# Side-chain swaps in a minibinder against a Chryseomicrobium protein

The target is a glyoxalase/bleomycin resistance/extradiol dioxygenase family protein from Chryseomicrobium.

Target sequence: MISKLGEVMVYVRDQDEAIRFWRDDMEFVILQDYRDGEMRWVQIAPTADAETTVILHDRAFVEKNSPDINFGTPSLLFFTPDLDALYEKLQAKGVTLGEKVQMGESKFFNFADREDNYFAIMETE

Starting binder: SKVKEIAQLAYDLFEAAENEEELSEAIQIVKDEFDEAYYVNGELTKEEARELVHEIIMILNEALQRLQ

Here is the predicted structure of the unmutated complex.
């Protein structure tokens, strides 16, 4: 029986810049920054107790060793209790943002990391 | 279905947009169609509306990434 979705892999070109984006701009926590030679795993999450985490992999390293992996950015949707407050905070930090959109009862916006990969955030109901 | 019609509209308009200003105009058109179908015409259930929004978000992510 599957009990949870544990980890989602995101392949980045610059793990240090990705850490700065997710930790400093998005206020994610770094749960682990593990190195073994040239291999580096960076585990991030919105909170320390999140059940699902994101692993930031070095794309160049993984591509060299396993070139057939799908390196595409997964379509991730994050949730926030206060979309307007978060939008203003991210805007003040200079995060690349799409416009805020409301369709029916759903309110969301898209954002990009420093490598122009796009994600979205929806307000919790 | 109305879900597929609006999803196709979003796909067509977002893919045709050549810059963020055109994409913003496309978003407004899709939003107007969505809200009319949902609030005015009762053509979408709550579940269909939620599923459609998630699909529109995905299409929008792709369009935004392409324009970068």
């Amino acid at each position: 029986m599957i009990s949870k979705l544990g980890e989602v892999m995101v392949y980045v070109r610059d793990q240090d810049e990705a850490i700065r984006f997710w930790r400093d701009d998005m206020e994610f926590v770094i749960l682990q920054d593990y190195r073994d030679g040239e291999m580096r795993w960076v585990q991030i999450a919105p909170t320390a107790d999140a059940e699902t985490t994101v692993i930031l992999h070095d794309r160049a390293f993984v591509e060299k060793n396993s070139p057939d992996i799908n390196f595409g950015t997964p379509s991730l949707l994050f949730f926030t209790p206060d979309l307007d407050a978060l939008y203003e905070k991210l805007q003040a930090k200079g995060v690349t943002l799409g416009e805020k959109v409301q369709m029916g009862e759903s309110k969301f916006f898209n954002f990009a990391d420093r490598e122009d990969n796009y994600f979205a955030i929806m307000e919790t109901e | 279905s109305k879900v597929k019609e609006i999803a196709q509209l979003a796909y067509d308009l977002f893919e045709a947009a050549e810059n963020e200003e055109e994409l913003s105009e496309a978003i407004q058109i899709v939003k107007d169609e969505f809200d009319e179908a949902y609030y005015v015409n009762g053509e979408l259930t709550k579940e269909e509306a939620r599923e459609l929004v998630h699909e529109i978000i995905m299409i929008l992510n792709e369009a935004l990434q392409r324009l970068q």

Every structure and every change in binding described here is a computer prediction, with no laboratory measurement behind it.

## 1. Positions 20 and 39

The binder receives arginine in place of Glu20 and phenylalanine in place of Tyr39, and predicted affinity increases. On its second helix, Glu20 has no lasting contact, whereas arginine, a long hydrogen-bond donor, reaches target Tyr118. Phe39 still lies against target Gly104, though it gives up tyrosine's hydrogen bond to that backbone. Binder Lys46 also gains a salt bridge to target Glu105. Neither swap can be credited alone, and both go into the template, the best design so far.

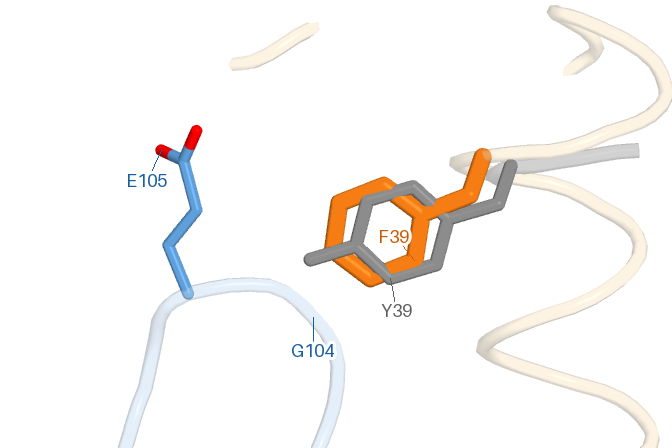
Phenylalanine in place of Tyr39 near target Gly104 and Glu105, with the old side chain gray, the new one orange and target residues blue. Throughout, dashed lines are the polar contacts of just the one model drawn; the text follows the consensus of the predictions, so the two can differ.

## 2. Positions 27, 46, 60 and 65

With valine in place of Ile27, leucine in place of Lys46, valine in place of Leu60 and aspartate in place of Gln65, the mutant is a much poorer predicted binder. Val27 keeps target Val101 but loses Glu99, and uncharged Leu46 forfeits the salt bridge. On the third helix, Val60 hardly reaches target Asn110, while Asp65 loses the hydrogen bond to the backbone of target Asp116. Shorter side chains probably leave the interface too loose. The template stays.

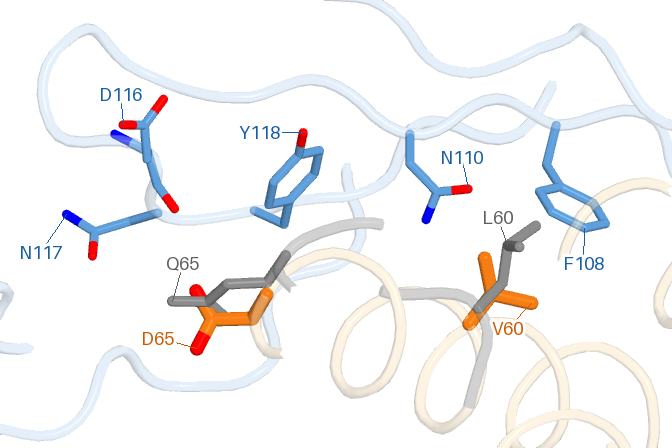
Aspartate in place of Gln65 and valine in place of Leu60, with target Asn110, Asp116 and Tyr118.

## 3. Positions 38 and 57

Lysine in place of Tyr38 and tryptophan in place of Ile57 sharply decrease predicted affinity. Tyr38 covers target Gly104 and Glu105, where lysine finds no stable partner. Ile57 rests on target Phe108, and tryptophan spreads further, onto Ser75, Leu77 and Ala120. Meanwhile binder Lys31 and Asp35 lose their hydrogen bonds to the target backbone, so the bulky ring may gain its contacts by displacing the second helix. Neither swap is kept.

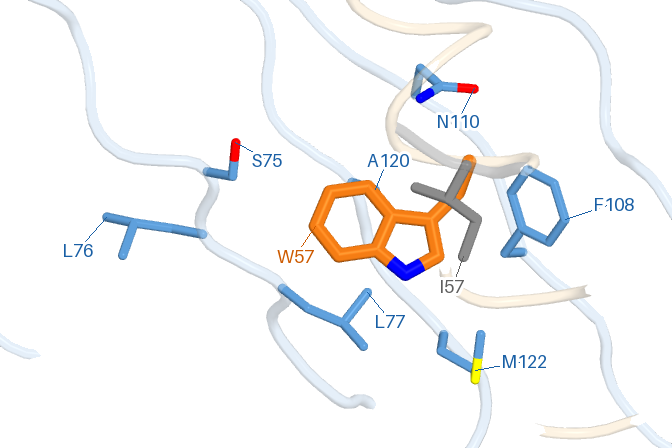
Tryptophan in place of Ile57, among target Ser75, Leu77, Phe108 and Ala120.

## 4. Positions 34, 58, 60 and 61

This mutant has serine in place of Phe34, valine in place of Met58, lysine in place of Leu60 and glutamine in place of Asn61. Predicted affinity is essentially unchanged. Ser34 keeps target Met103 but loses Gly104, and Val58 lets go of target Ser75. Lys60 adds hydrogen bonds to target Asn110 and the Glu99 backbone, while Gln61 bonds to the backbone of target Tyr118 instead of to Asn110. Gains and losses may cancel, and the template is retained.

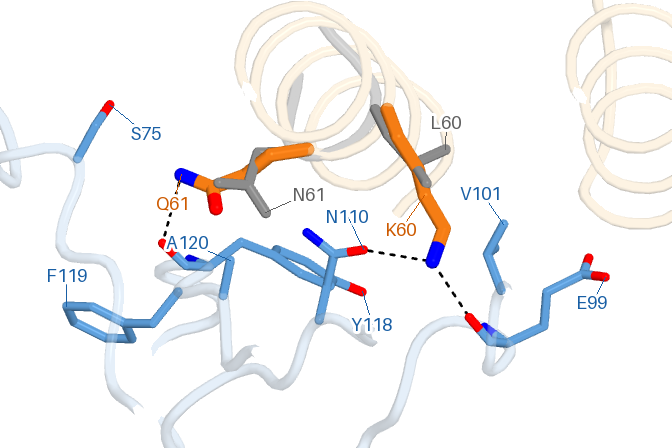
Glutamine in place of Asn61 and lysine in place of Leu60, near target Glu99, Asn110 and Tyr118.

## 5. Position 64

Tyrosine in place of Leu64 makes a better predicted binder. Leucine, on the third helix, touches target Asn110 and Tyr118. Tyrosine keeps both, extends to Gly98 and forms a hydrogen bond with the Glu99 backbone. A flat ring with a polar tip seems well suited to the exposed backbone of this target loop. Nearby, binder Leu60 shifts from target Asn110 to Phe108. This mutant becomes the template.

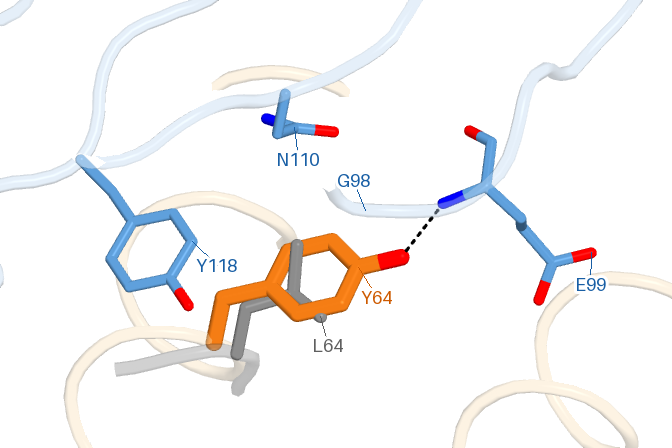
Tyrosine in place of Leu64, with target Gly98, Glu99, Asn110 and Tyr118.

## 6. Positions 20, 27, 65 and 68

Predicted affinity decreases steeply with alanine in place of Arg20, glutamate in place of Ile27, glutamate in place of Gln65 and tyrosine in place of Gln68. The complex cannot be modelled reliably, so only the old contacts offer clues. Alanine cannot replace arginine's hydrogen bonds to target Tyr118 and the Leu97 backbone. The glutamates may put negative charge near target Glu99 and Asp116, and Tyr68 replaces another partner of the Asp116 backbone. All four swaps are dropped.

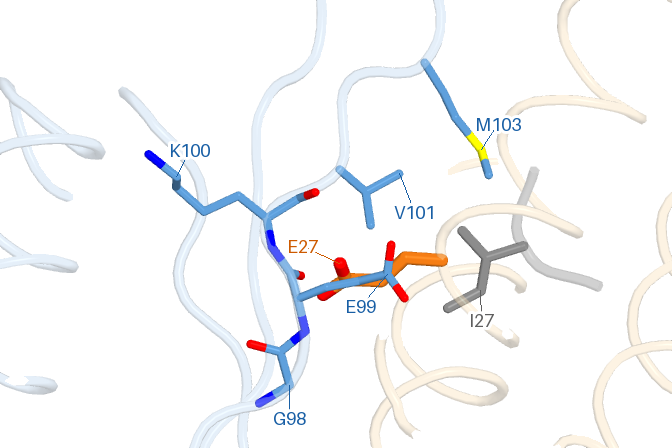
Glutamate in place of Ile27, laid onto the template's pose beside target Glu99 and Val101.

## 7. Positions 34, 46, 50 and 60

Here the binder takes leucine in place of Phe34, glutamate in place of Lys46, asparagine in place of Arg50 and aspartate in place of Leu60. It is a far poorer predicted binder. Leu34 holds target Met103 but not Gly104. Glu46 makes no lasting contact and may be repelled by target Glu105, and Asn50 loses arginine's salt bridge to target Glu125. Asp60 trades hydrophobic contact with target Phe108 for a hydrogen bond to Asn110. The shift toward negative charge plausibly suits this acidic target badly, and the template stands.

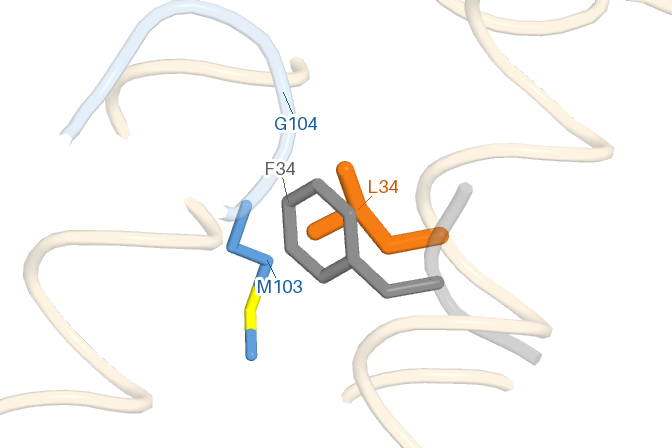
Leucine in place of Phe34, next to target Met103 and Gly104.

## 8. Positions 31 and 39

Asparagine in place of Lys31, together with glutamate in place of Phe39, decreases predicted affinity. Asn31 preserves lysine's contact with target Met103 and its hydrogen bond to the Gln102 backbone. Glu39, however, only grazes target Gly104, where the ring lay snugly. Binder Ile27 and Val30 also lose their packing, suggesting that the second helix sits less well. The pair is discarded.

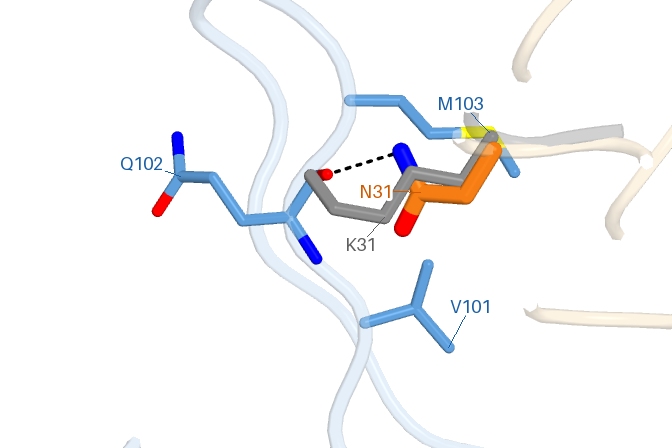
Asparagine in place of Lys31, alongside target Gln102 and Met103.

## 9. Positions 20 and 38

A mutant with lysine in place of Arg20 and methionine in place of Tyr38 is a poorer predicted binder. Lysine keeps the positive charge but not the hydrogen bonds to target Leu97 and Tyr118, perhaps because it lacks arginine's broad guanidinium group. Met38 scarcely meets target Gly104 and loses tyrosine's packing and hydrogen bond with Glu105. Either loss could matter, and the template is unchanged.

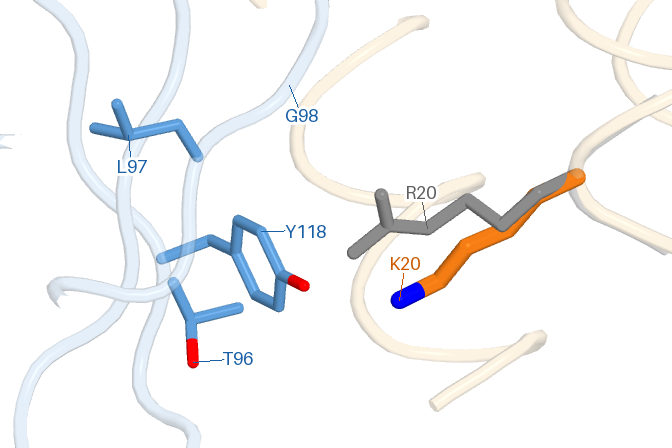
Lysine in place of Arg20, near target Leu97 and Tyr118.

## 10. Positions 15, 34, 50 and 59

The swaps are glutamine in place of Glu15, histidine in place of Phe34, tyrosine in place of Arg50 and leucine in place of Ile59, and predicted affinity increases. Binder positions 15 and 59 have no sustained target contact before or after. His34 keeps target Met103 but loses Gly104, while Tyr50 exchanges the salt bridge with target Glu125 for packing on Met122. Elsewhere, binder Val53 gains contact with target Met103, and the backbone of binder Ile57 bonds to target Asn110. The contacts do not single out a cause. All four swaps enter the template.

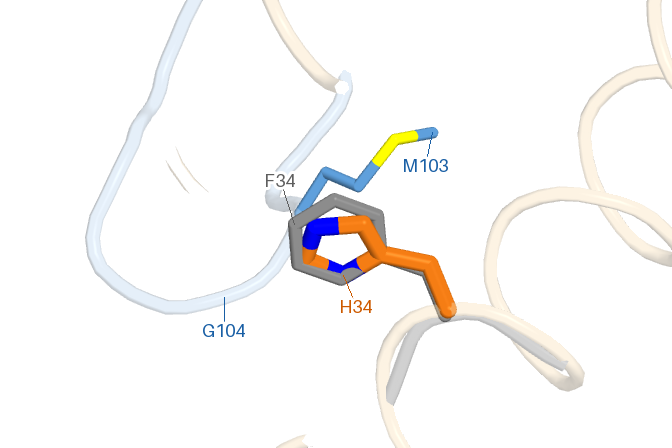
Histidine in place of Phe34, with target Met103 and Gly104.

## 11. Position 20

Tryptophan in place of Arg20 gives a much poorer predicted binder, with no trustworthy binding arrangement. In the template, arginine donates a hydrogen bond to the backbone of target Leu97. A rigid, uncharged indole probably cannot reproduce that reach and geometry. Because this swap comes alone, it shows that the prediction is sensitive to position 20 itself. Arginine stays.

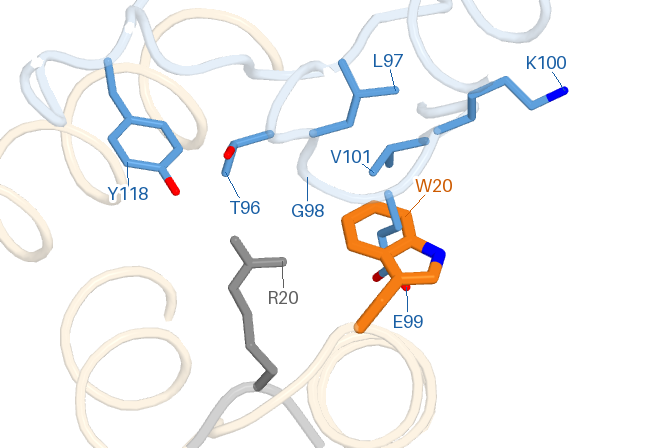
Tryptophan in place of Arg20, superimposed on the template's pose near target Leu97, Gly98 and Tyr118.

## 12. Position 50

With asparagine in place of Tyr50, predicted affinity hardly moves. The ring's contact with target Met122 disappears, and asparagine merely brushes target Ser106. That packing therefore seems dispensable, which makes it an unlikely explanation for the gain in mutant 10. The template keeps tyrosine.

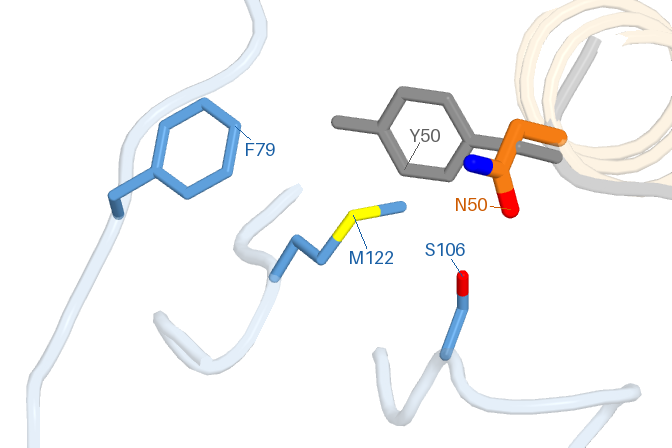
Asparagine in place of Tyr50, near target Ser106 and Met122.

## 13. Positions 20, 39, 60 and 61

Combining alanine in place of Arg20, tyrosine in place of Phe39, isoleucine in place of Leu60 and glutamine in place of Asn61 greatly decreases predicted affinity. The binder's placement is too uncertain to read new contacts. In the template, these positions meet target Leu97, Gly104, Phe108 and Asn110, respectively. Tyr39 and Gln61 have each appeared in well-defined complexes, so suspicion falls more on losing Arg20, although Ile60 may contribute. None is carried forward.

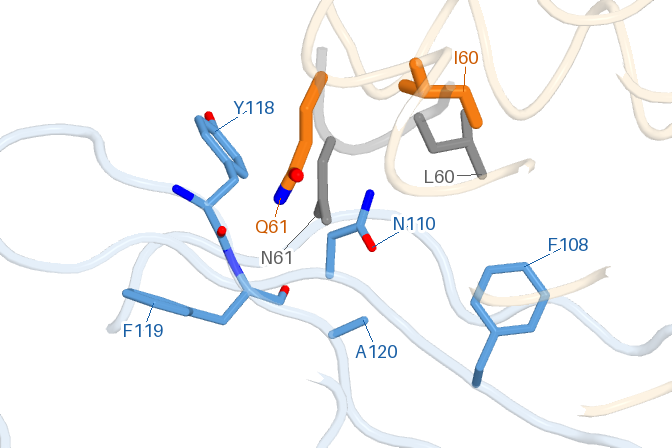
Glutamine in place of Asn61 and isoleucine in place of Leu60, with target Phe108, Asn110 and Tyr118.

## 14. Positions 46, 54, 56 and 64

Isoleucine in place of Lys46, phenylalanine in place of His54, leucine in place of Ile56 and phenylalanine in place of Tyr64 yield a far poorer predicted binder. Phe54 packs more closely on target Leu77 and Met122, and Leu56 still meets target Met103. But Ile46 cannot form the salt bridge to target Glu105, and Phe64 lacks the hydroxyl that bonds to the target's Glu99 backbone. Binder Arg20 also releases target Leu97. Added hydrophobic contact apparently cannot offset these polar losses, and the template remains.

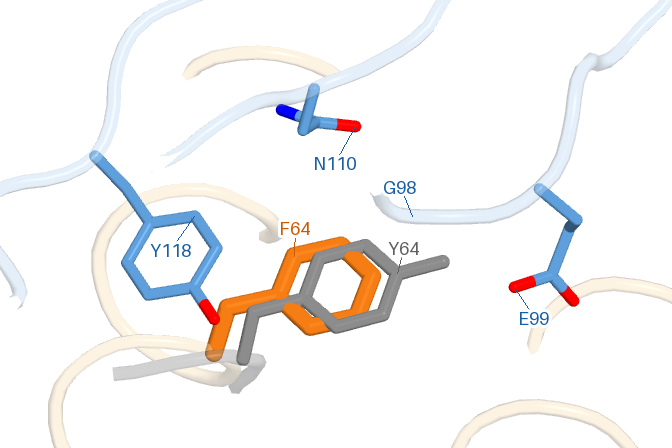
Phenylalanine in place of Tyr64, with target Gly98, Glu99, Asn110 and Tyr118.

## 15. Positions 20, 34, 64 and 65

This mutant carries alanine in place of Arg20, tyrosine in place of His34, phenylalanine in place of Tyr64 and methionine in place of Gln65. Predicted affinity decreases sharply. Tyr34 adds contact with target Gly104, but the other swaps remove hydrogen bonds to the target backbone: position 20 to Leu97, 64 to Glu99 and 65 to Asp116. Phe64 packs as tyrosine does, which suggests that packing alone is not enough in this region. The swaps are set aside.

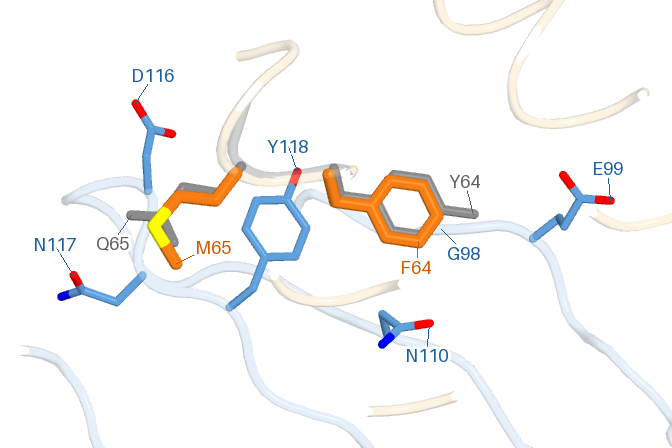
Phenylalanine in place of Tyr64 and methionine in place of Gln65, near target Glu99, Asp116 and Tyr118.

## 16. Position 61

Histidine in place of Asn61 makes a poorer predicted binder. Like asparagine, it forms a hydrogen bond with target Asn110 and touches Tyr118 and Phe119, and it adds packing on Asn110 and Ala120. These contacts do not explain the decline, though a rigid ring may fit less comfortably than an amide. Asparagine is retained.

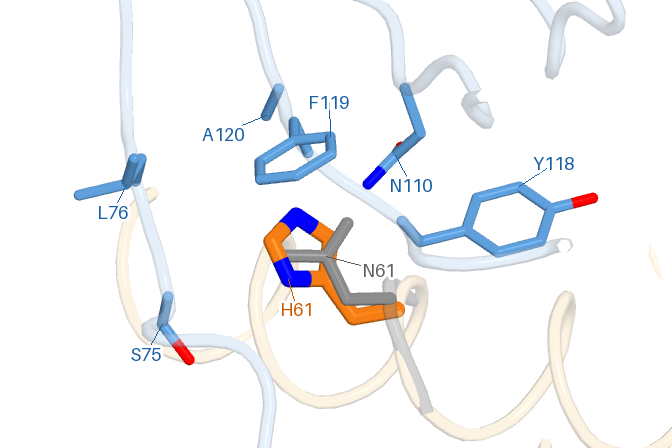
Histidine in place of Asn61, among target Asn110, Tyr118, Phe119 and Ala120.

## 17. Positions 58 and 60

Predicted affinity decreases greatly with isoleucine in place of Met58 and tyrosine in place of Leu60. Position 58 only skims target Ser75 either way, and Tyr60 meets target Phe108 as leucine does. The losses lie elsewhere: binder Arg20, Ile27 and Ile57 give up contacts with target Leu97, Glu99 and Asn110, respectively. The larger ring may push the binder out of register. The template is kept.

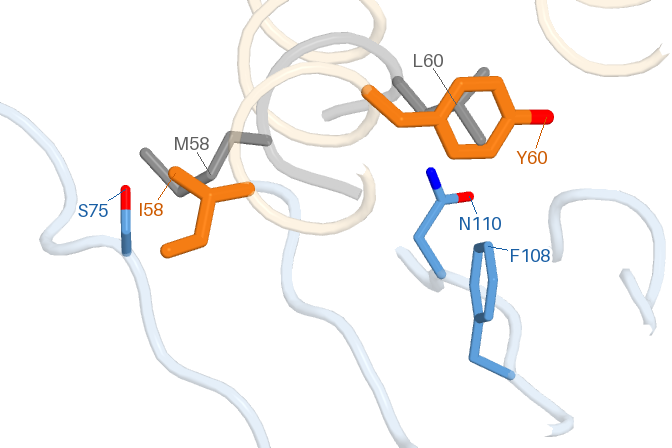
Tyrosine in place of Leu60 and isoleucine in place of Met58, with target Ser75, Phe108 and Asn110.

## 18. Position 24

Lysine in place of Ser24 leaves predicted affinity about level. Serine, on the second helix, forms a hydrogen bond with target Glu99. Lysine lies against that residue without forming a salt bridge, a reminder that neighboring opposite charges need not pair. Serine stays in the template.

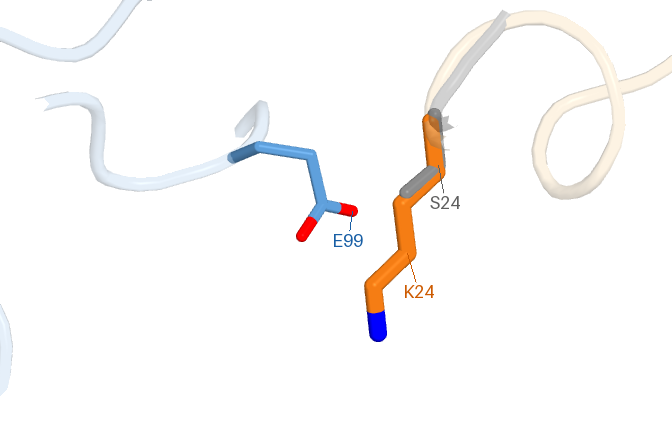
Lysine in place of Ser24, beside target Glu99.

## 19. Positions 27 and 38

With leucine in place of Ile27 and phenylalanine in place of Tyr38, the mutant is a poorer predicted binder. Leu27 keeps target Val101 but loses Glu99, as valine did. Phe38 still covers target Gly104 and Glu105 but has no hydroxyl to bond with the latter. Both branching and the hydroxyl may matter, and neither swap is adopted.

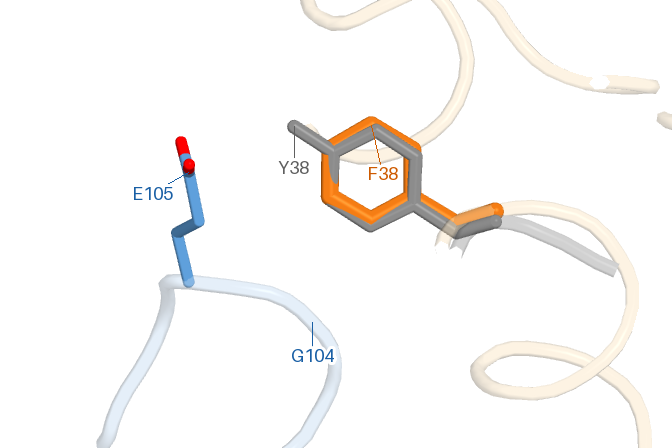
Phenylalanine in place of Tyr38, with target Gly104 and Glu105.

## The best design and what the target favors

Mutant 10 is the best design overall, a far better predicted binder than the start, with a confidently modelled interface. It carries Gln15, Arg20, His34, Phe39, Tyr50, Leu59 and Tyr64.

Final binder: SKVKEIAQLAYDLFQAAENREELSEAIQIVKDEHDEAYFVNGELTKEEAYELVHEIIMLLNEAYQRLQ

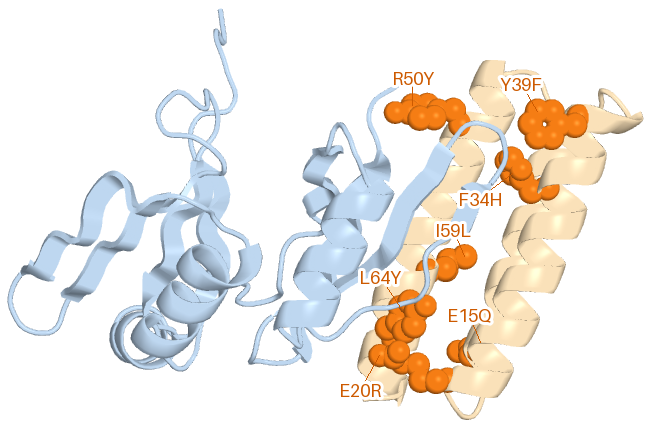
The final complex, with the target pale blue, the binder pale orange and side chains that differ from the start as orange spheres.

The predictions favor a binder that forms hydrogen bonds with the target's exposed backbone. The firmest evidence is for arginine at binder position 20, reaching target Leu97, and tyrosine at 64, reaching target Glu99. Amides suit binder position 61, by target Asn110 and Tyr118, and apparently 65, by target Asp116. Around target Gly104 and Glu105, the favored binder residues are tyrosine at 38, an aromatic ring at 39 and lysine at 46, although these preferences come from combined swaps.

Between these polar anchors, the models favor medium-sized aliphatic side chains: binder Ile27 against target Val101, Val53 and Ile56 against target Met103, and Ile57 and Leu60 against target Phe108. Binder positions 24 and 50 tolerate the single swaps tried, and 34 appears fairly permissive.

The predictions argue against replacing binder Arg20, stripping the hydroxyl from Tyr38 or Tyr64, placing rings at 57, 60 or 61, and adding acidic side chains near the target's own. Extra contacts do not reliably raise predicted affinity, especially when established hydrogen bonds are lost along the way.